Mutating an antibody Fv against a CsbD-like protein

The target is a CsbD-like domain-containing protein from Chloroflexota: MDPTKDILQGKWPELKGQVQQKWGKLTDEDIARLSGKAEEFANLLQQRYRYGRVEADMEIRNWLRHPGKERAKA

The starting Fv, numbered sequentially along each chain, is: VH: QVQLQESGPGLVKPSQTLSLSCTVSGGSISSEDYIWSWIRQYPGKGLEWIGYILFDDFTSYNPSLKSRITISQHTSENQFSLKLNSVTVADTAVYYCARTGVYSEYGSAFDIWGQGTMVTVSS VL: QSVLTQPPSASGSPGQSVTISCTGTSSDIGGYDYVSWYQHHPGKAPKLIISEVSKRPSGVPDRFSGSKSGNTASLTVSGLQAEDEAEYYCSSDAIGGSAVFGGGTKLTVL

Folding the sequences together gives this model.
């Protein structure tokens, strides 16, 4: 069981309204297709932001842990 | 020095579950700075990424294998494991574990690999 | 079958340069600057020699260099030495998954 994935699924109605604040390239239609599953969200970020999969996963995880905080790439 | 070593059976029968462990020495499986991957190499040809796990049990799986894969951490043994269900001859490969530094100077490359373990699926 | 295409073999004499290609699509090499190269001597663990297209990890000689143009990445080994005889694999991030790999190139030092 993945605690980060559980947070995303459990709080999706509240989080859904905040997604575009971080990821402005995502359209309303993009957001409407998401159901709170981390894999769907990561796939969308890979498509719109050309993130690698690790980057997409980390962006979602970091957003859920520390809203607004970004980690520096070495 | 961080080192990775794969272990598990070399021969598995079709329809059974392939189980492998990767033992980490010189470092901690619980580090939040690393992801821990499984990769396999088909006989005489290419490599295929299987999936990875993070310290908080977050997993990411190759979509072509997702329905058959489980990757787990075993923190007390400083190990992570691969289970691949319902194997066929097509799953015959050398299996590697590998590390990626999430925020390291190497980017998303696999900076440390195990030596690999050969797994043959045969009836 | 590998996702990325590499020549199955390459060769050169000591002191010469050899370039190994790795061709993908806009969904991997063309779309990401996360190309890596691995050196694999039989019986040993693969070793990372290039990351992020052109970066060398500490301890990798500067005679190894990497680049890309469009959908094709290249590894160049200059000043070829006997110990460079190995199999070389490229990899890239890709949409829909983590890493995709080439099929490997066996480099022979003549």

All structures and binding changes described here are computed predictions rather than measurements.

For the first mutant, D to F at heavy position 57, we expect binding on par with the starting design, our initial baseline. Both side chains only graze target M1 and D2 from CDR-H2, so the position appears too peripheral for its charge to matter. The baseline stands.

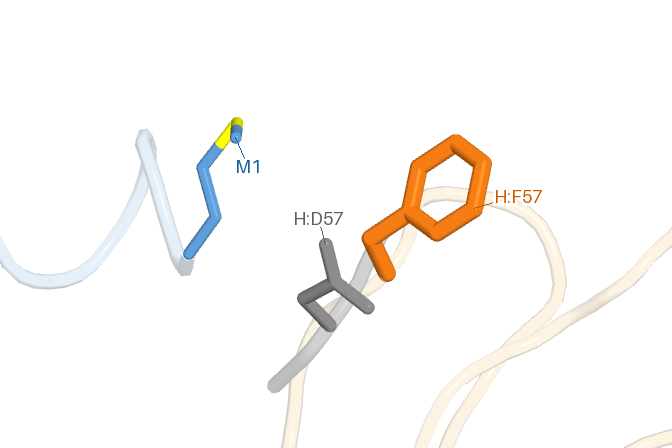
Heavy D to F at position 57 beside target M1, with the old side chain gray, the new one orange and target residues blue. Dashes in these pictures mark polar contacts in a single prediction; only those that persist from model to model count as bonds in the text.

When Y to P at heavy position 52 is combined with L to I at heavy 54, predicted affinity falls sharply. In the baseline, heavy Y52 packs against and hydrogen-bonds to target D57, while heavy L54 lies on target M58 and R61. The mutant cannot be placed reliably and is discarded. Proline lacks the ring and hydroxyl of tyrosine and constrains the backbone, but the isoleucine may share the blame.

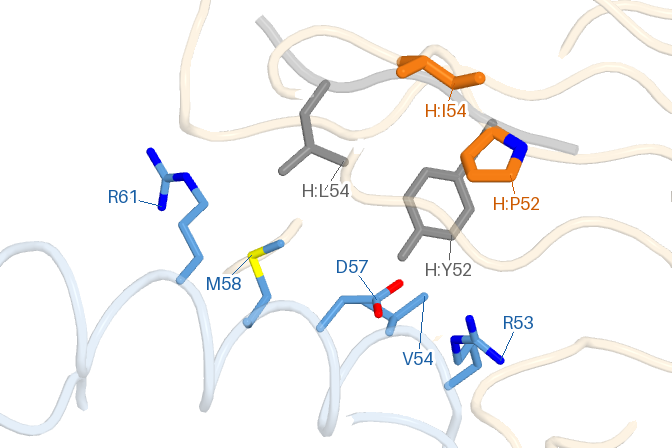
Heavy Y to P at 52 and L to I at 54, overlaid on the baseline pose with target R53, V54, D57, M58 and R61.

L to F at heavy position 54 probably makes a better binder, by prediction. The partners remain target M58 and R61, but a flat ring plausibly covers the methionine and the arginine better than leucine does. This mutant becomes the baseline.

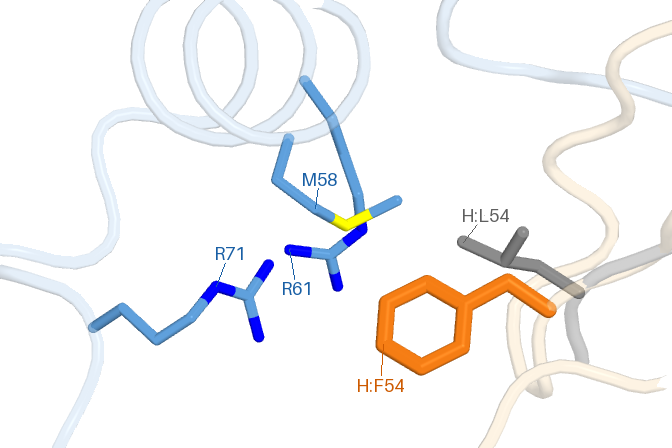
Heavy L to F at position 54, with target M58, R61 and R71.

Set against that baseline, Y to F at heavy position 103 is predicted to bind far more weakly. This CDR-H3 tyrosine hydrogen-bonds to target R71 and packs against R71 and A74, whereas the mutant has no dependable pose. Only the hydroxyl is removed, which suggests that it helps anchor the loop. The tyrosine stays.

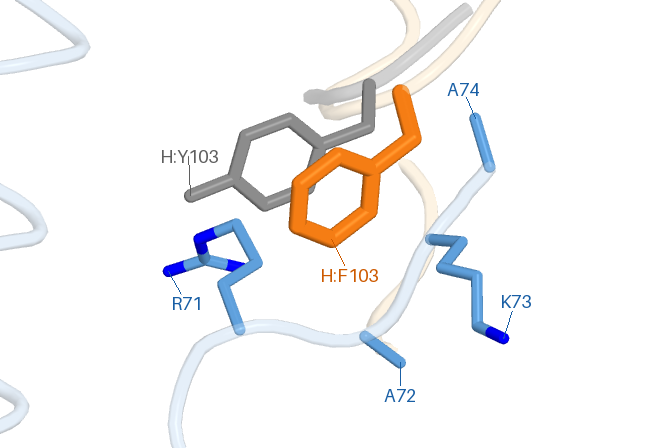
Heavy Y to F at position 103, overlaid on the baseline pose with target R71, A72, K73 and A74.

With heavy F to L at 55, D to N at 57 and Y to F at 103, plus light I to H at 95, the modelled hold on the target loosens greatly. Again no credible pose emerges. Heavy F55, heavy D57 and light I95 make only glancing contacts in the baseline, and losing the heavy Y103 hydroxyl could by itself explain the result. None is kept.

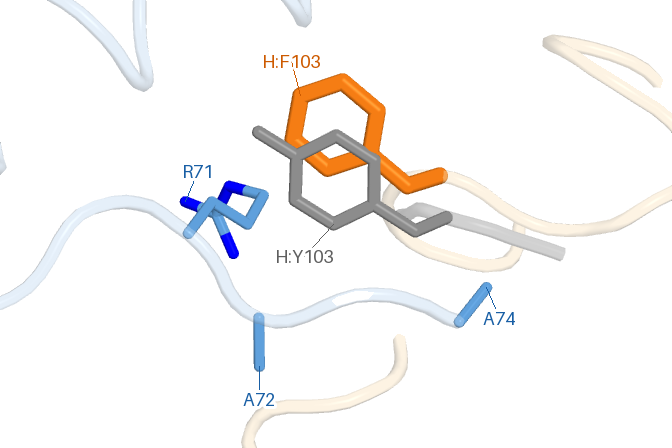
Heavy Y to F at position 103, overlaid on the baseline pose with target R71, A72 and A74.

It would seem that I to V at heavy position 35, together with G to T at light 97, leaves predicted affinity higher. Heavy 35 in CDR-H1 rests on target V54 before and after, and light 97 in CDR-L3 still skims target Q46 and R53. These contacts neither explain the gain nor show which mutation supplies it. Both enter the baseline.

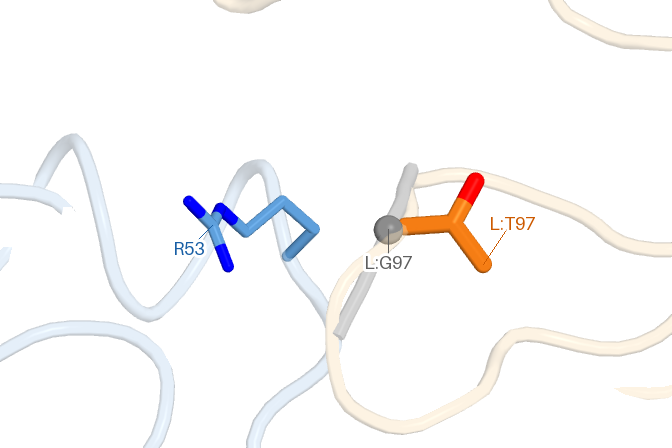
Light G to T at position 97, with target R53.

For G to N at light position 96, we expect weaker binding than the baseline's. The asparagine packs against target N43 and hydrogen-bonds to Q47, and heavy D56 gains contact with target R65, but the glycine's backbone hydrogen bond to target Q46 disappears. That bond may be worth more than its replacements. The mutation is set aside.

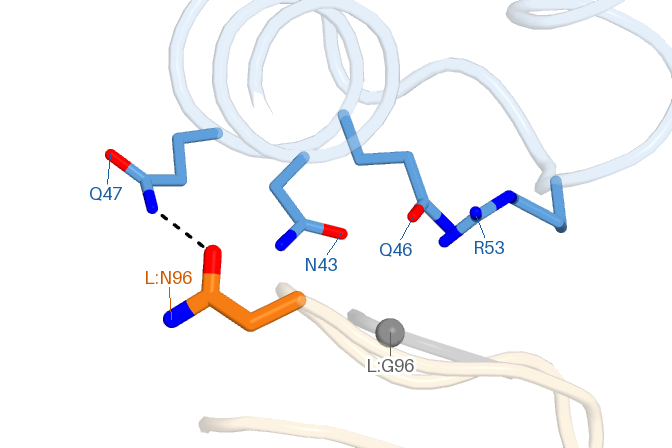
Light G to N at position 96, with target N43, Q46, Q47 and R53.

When D to F at heavy position 57 is paired with D to G at heavy 111, predicted affinity holds. Position 57 stays at the fringe, and 111 makes no lasting target contact. Heavy Y52 gains hydrogen bonds to the backbone of target R53 and V54, while light Y32 loses one to that of target Y51, perhaps an even trade. Neither mutation is adopted.

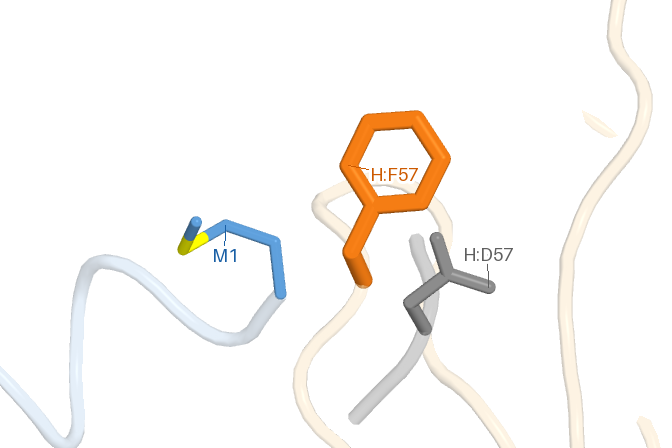
Heavy D to F at position 57, with target M1.

F to L at heavy position 54 with S to G at heavy 60 is likely, in the prediction, to give a poorer binder. Leucine keeps target M58 but loses R61, and glycine forfeits the serine's hydrogen bond to target D57. Light Y34 and D93 also lose their contacts around target G52 and E55. The outcome fits the earlier preference for heavy F54, though the serine's share cannot be separated. The baseline is retained.

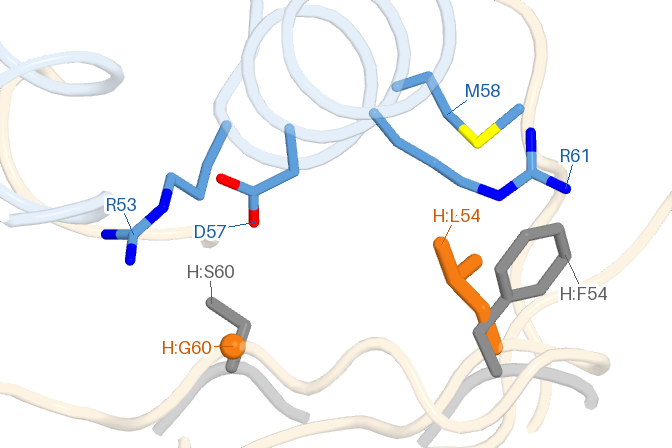
Heavy F to L at 54 and S to G at 60, with target R53, D57, M58 and R61.

The mutant with F to K at heavy position 58 and S to Y at heavy 60 is computed to bind more weakly than the baseline. Heavy F58 spans target D2, T4, K5, D57 and M58; lysine keeps only D2 and D57, forming a salt bridge with D2. Tyrosine reaches target E39 and R53 but gives up the serine's bond to target D57, and heavy T59 loses its backbone bond to target K5. The new contacts apparently fail to repay these losses, and the pair is dropped.

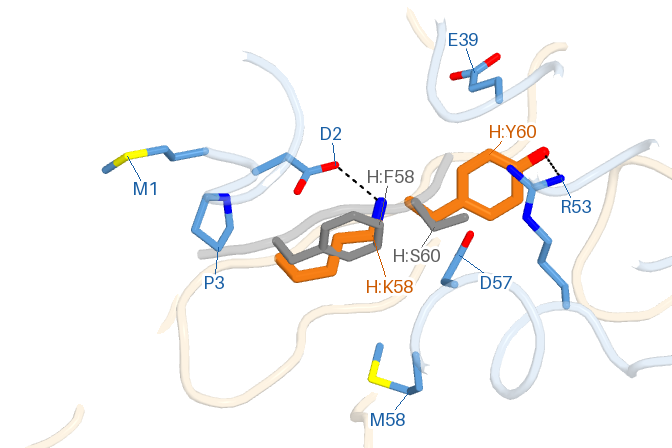
Heavy F to K at 58 and S to Y at 60, with target M1, D2, P3, E39, R53, D57 and M58.

With G to M at light position 31, the predicted grip is essentially unchanged. Glycine scarcely reaches target R50 from CDR-L1, whereas methionine packs against it and adds a backbone hydrogen bond. Contact with a flexible loop arginine may be worth little, and the glycine stays.

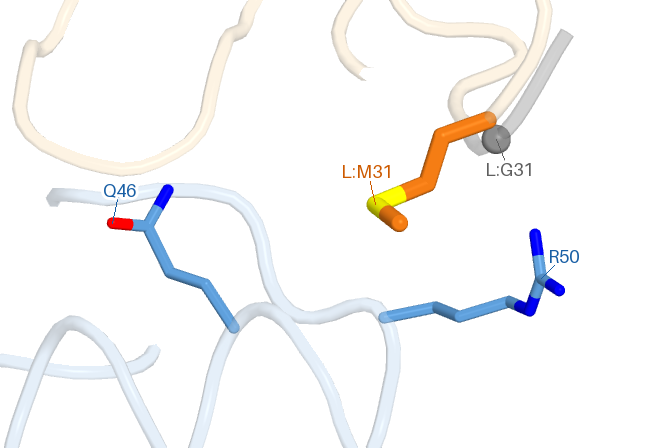
Light G to M at position 31, with target Q46 and R50.

Y to H at light position 32 appears to leave computed affinity where it was. Histidine keeps the packing on target R50 and the bond to the Y51 backbone, but loses the packing on Y51 and the bonds to Q46, while light K68 sits near the like-charged target R50. The tyrosine's bonds to Q46 thus seem dispensable. The baseline is unchanged.

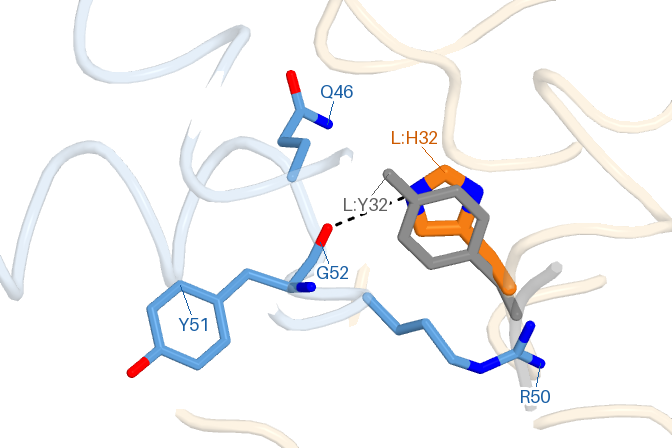
Light Y to H at position 32, with target Q46, R50, Y51 and G52.

For S to D at light position 98, expected binding matches the baseline's. Serine brushes target R53 and V54; aspartate packs against R53 without forming a salt bridge. Heavy Y52 and F54 gain contacts as light Y34 and D93 lose theirs, and these shifts may cancel. The mutation is not retained.

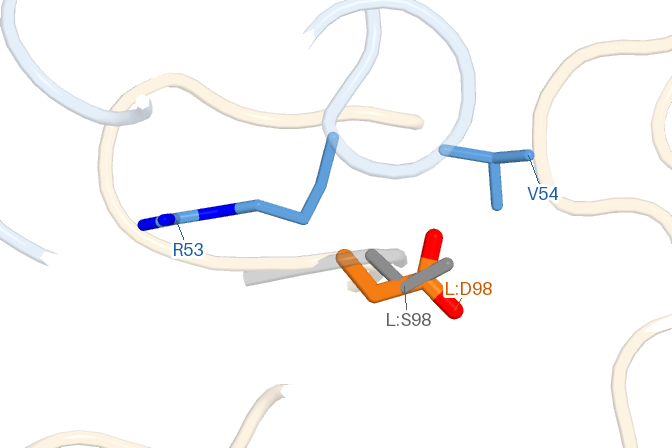
Light S to D at position 98, with target R53 and V54.

When T to Q is introduced at heavy position 59, predicted affinity holds steady. The backbone hydrogen bond to target K5 persists and one to D2 joins it. Since these bonds involve the main chain, the side chain may matter little. The threonine remains.

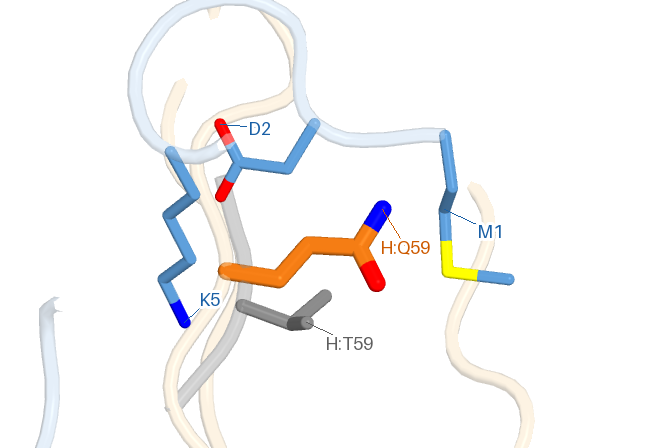
Heavy T to Q at position 59, with target M1, D2 and K5.

Heavy D to F at 57, combined with light Y to F at 32, G to N at 96 and S to G at 98, is predicted to be a better binder. Light F32 gives up its hydrogen bonds but packs along target R50, Y51 and G52. Light N96 again reaches target N43 and Q47, this time preserving the backbone bond to Q46, possibly because the nearby glycine lets the loop adjust. Heavy F57 and light G98 remain marginal, while heavy Y52 gains bonds to the backbone of target R53 and V54. No single mutation can be credited, and all four are carried forward.

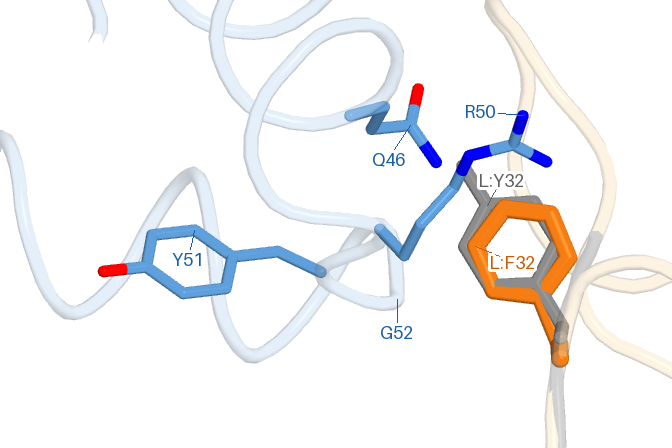
Light Y to F at position 32, with target Q46, R50, Y51 and G52.

This mutant is the best overall, predicted to bind far better than the start, although its modelled interface is only moderately certain. It carries heavy V35, F54 and F57 and light F32, N96, T97 and G98: VH: QVQLQESGPGLVKPSQTLSLSCTVSGGSISSEDYVWSWIRQYPGKGLEWIGYIFFDFFTSYNPSLKSRITISQHTSENQFSLKLNSVTVADTAVYYCARTGVYSEYGSAFDIWGQGTMVTVSS VL: QSVLTQPPSASGSPGQSVTISCTGTSSDIGGFDYVSWYQHHPGKAPKLIISEVSKRPSGVPDRFSGSKSGNTASLTVSGLQAEDEAEYYCSSDAINTGAVFGGGTKLTVL

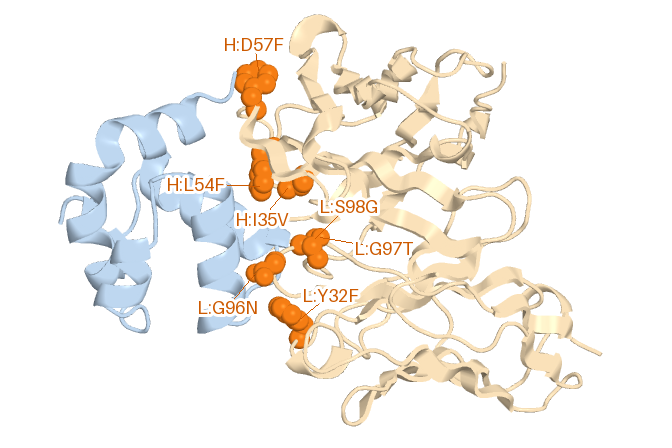
The final complex, with the target pale blue, the binder pale orange and side chains differing from the start as orange spheres.

The predictions favor an aromatic CDR-H2 against the target helix running from R53 to R65. Heavy 54 prefers phenylalanine to leucine over target M58 and R61. Heavy Y52, F58 and S60 surround target D57, and every mutant replacing one of them fares worse, though none is changed alone. Heavy D56 pairs with target R61 and R65, and heavy K66 with target E39, but neither is tested. Heavy 103 favors tyrosine, even though its modelled partners vary and the final pose shows only packing on target M58.

On the light chain, the predictions favor a ring at position 32 against the target R50 to G52 loop, and a CDR-L3 backbone bonded to target Q46. They argue against removing the heavy Y103 hydroxyl, trading aromatic packing for a lone salt bridge, or adding light N96 in a setting that costs the Q46 bond. Extra contacts at light 31, light 98 and heavy 59 bring no predicted gain on their own.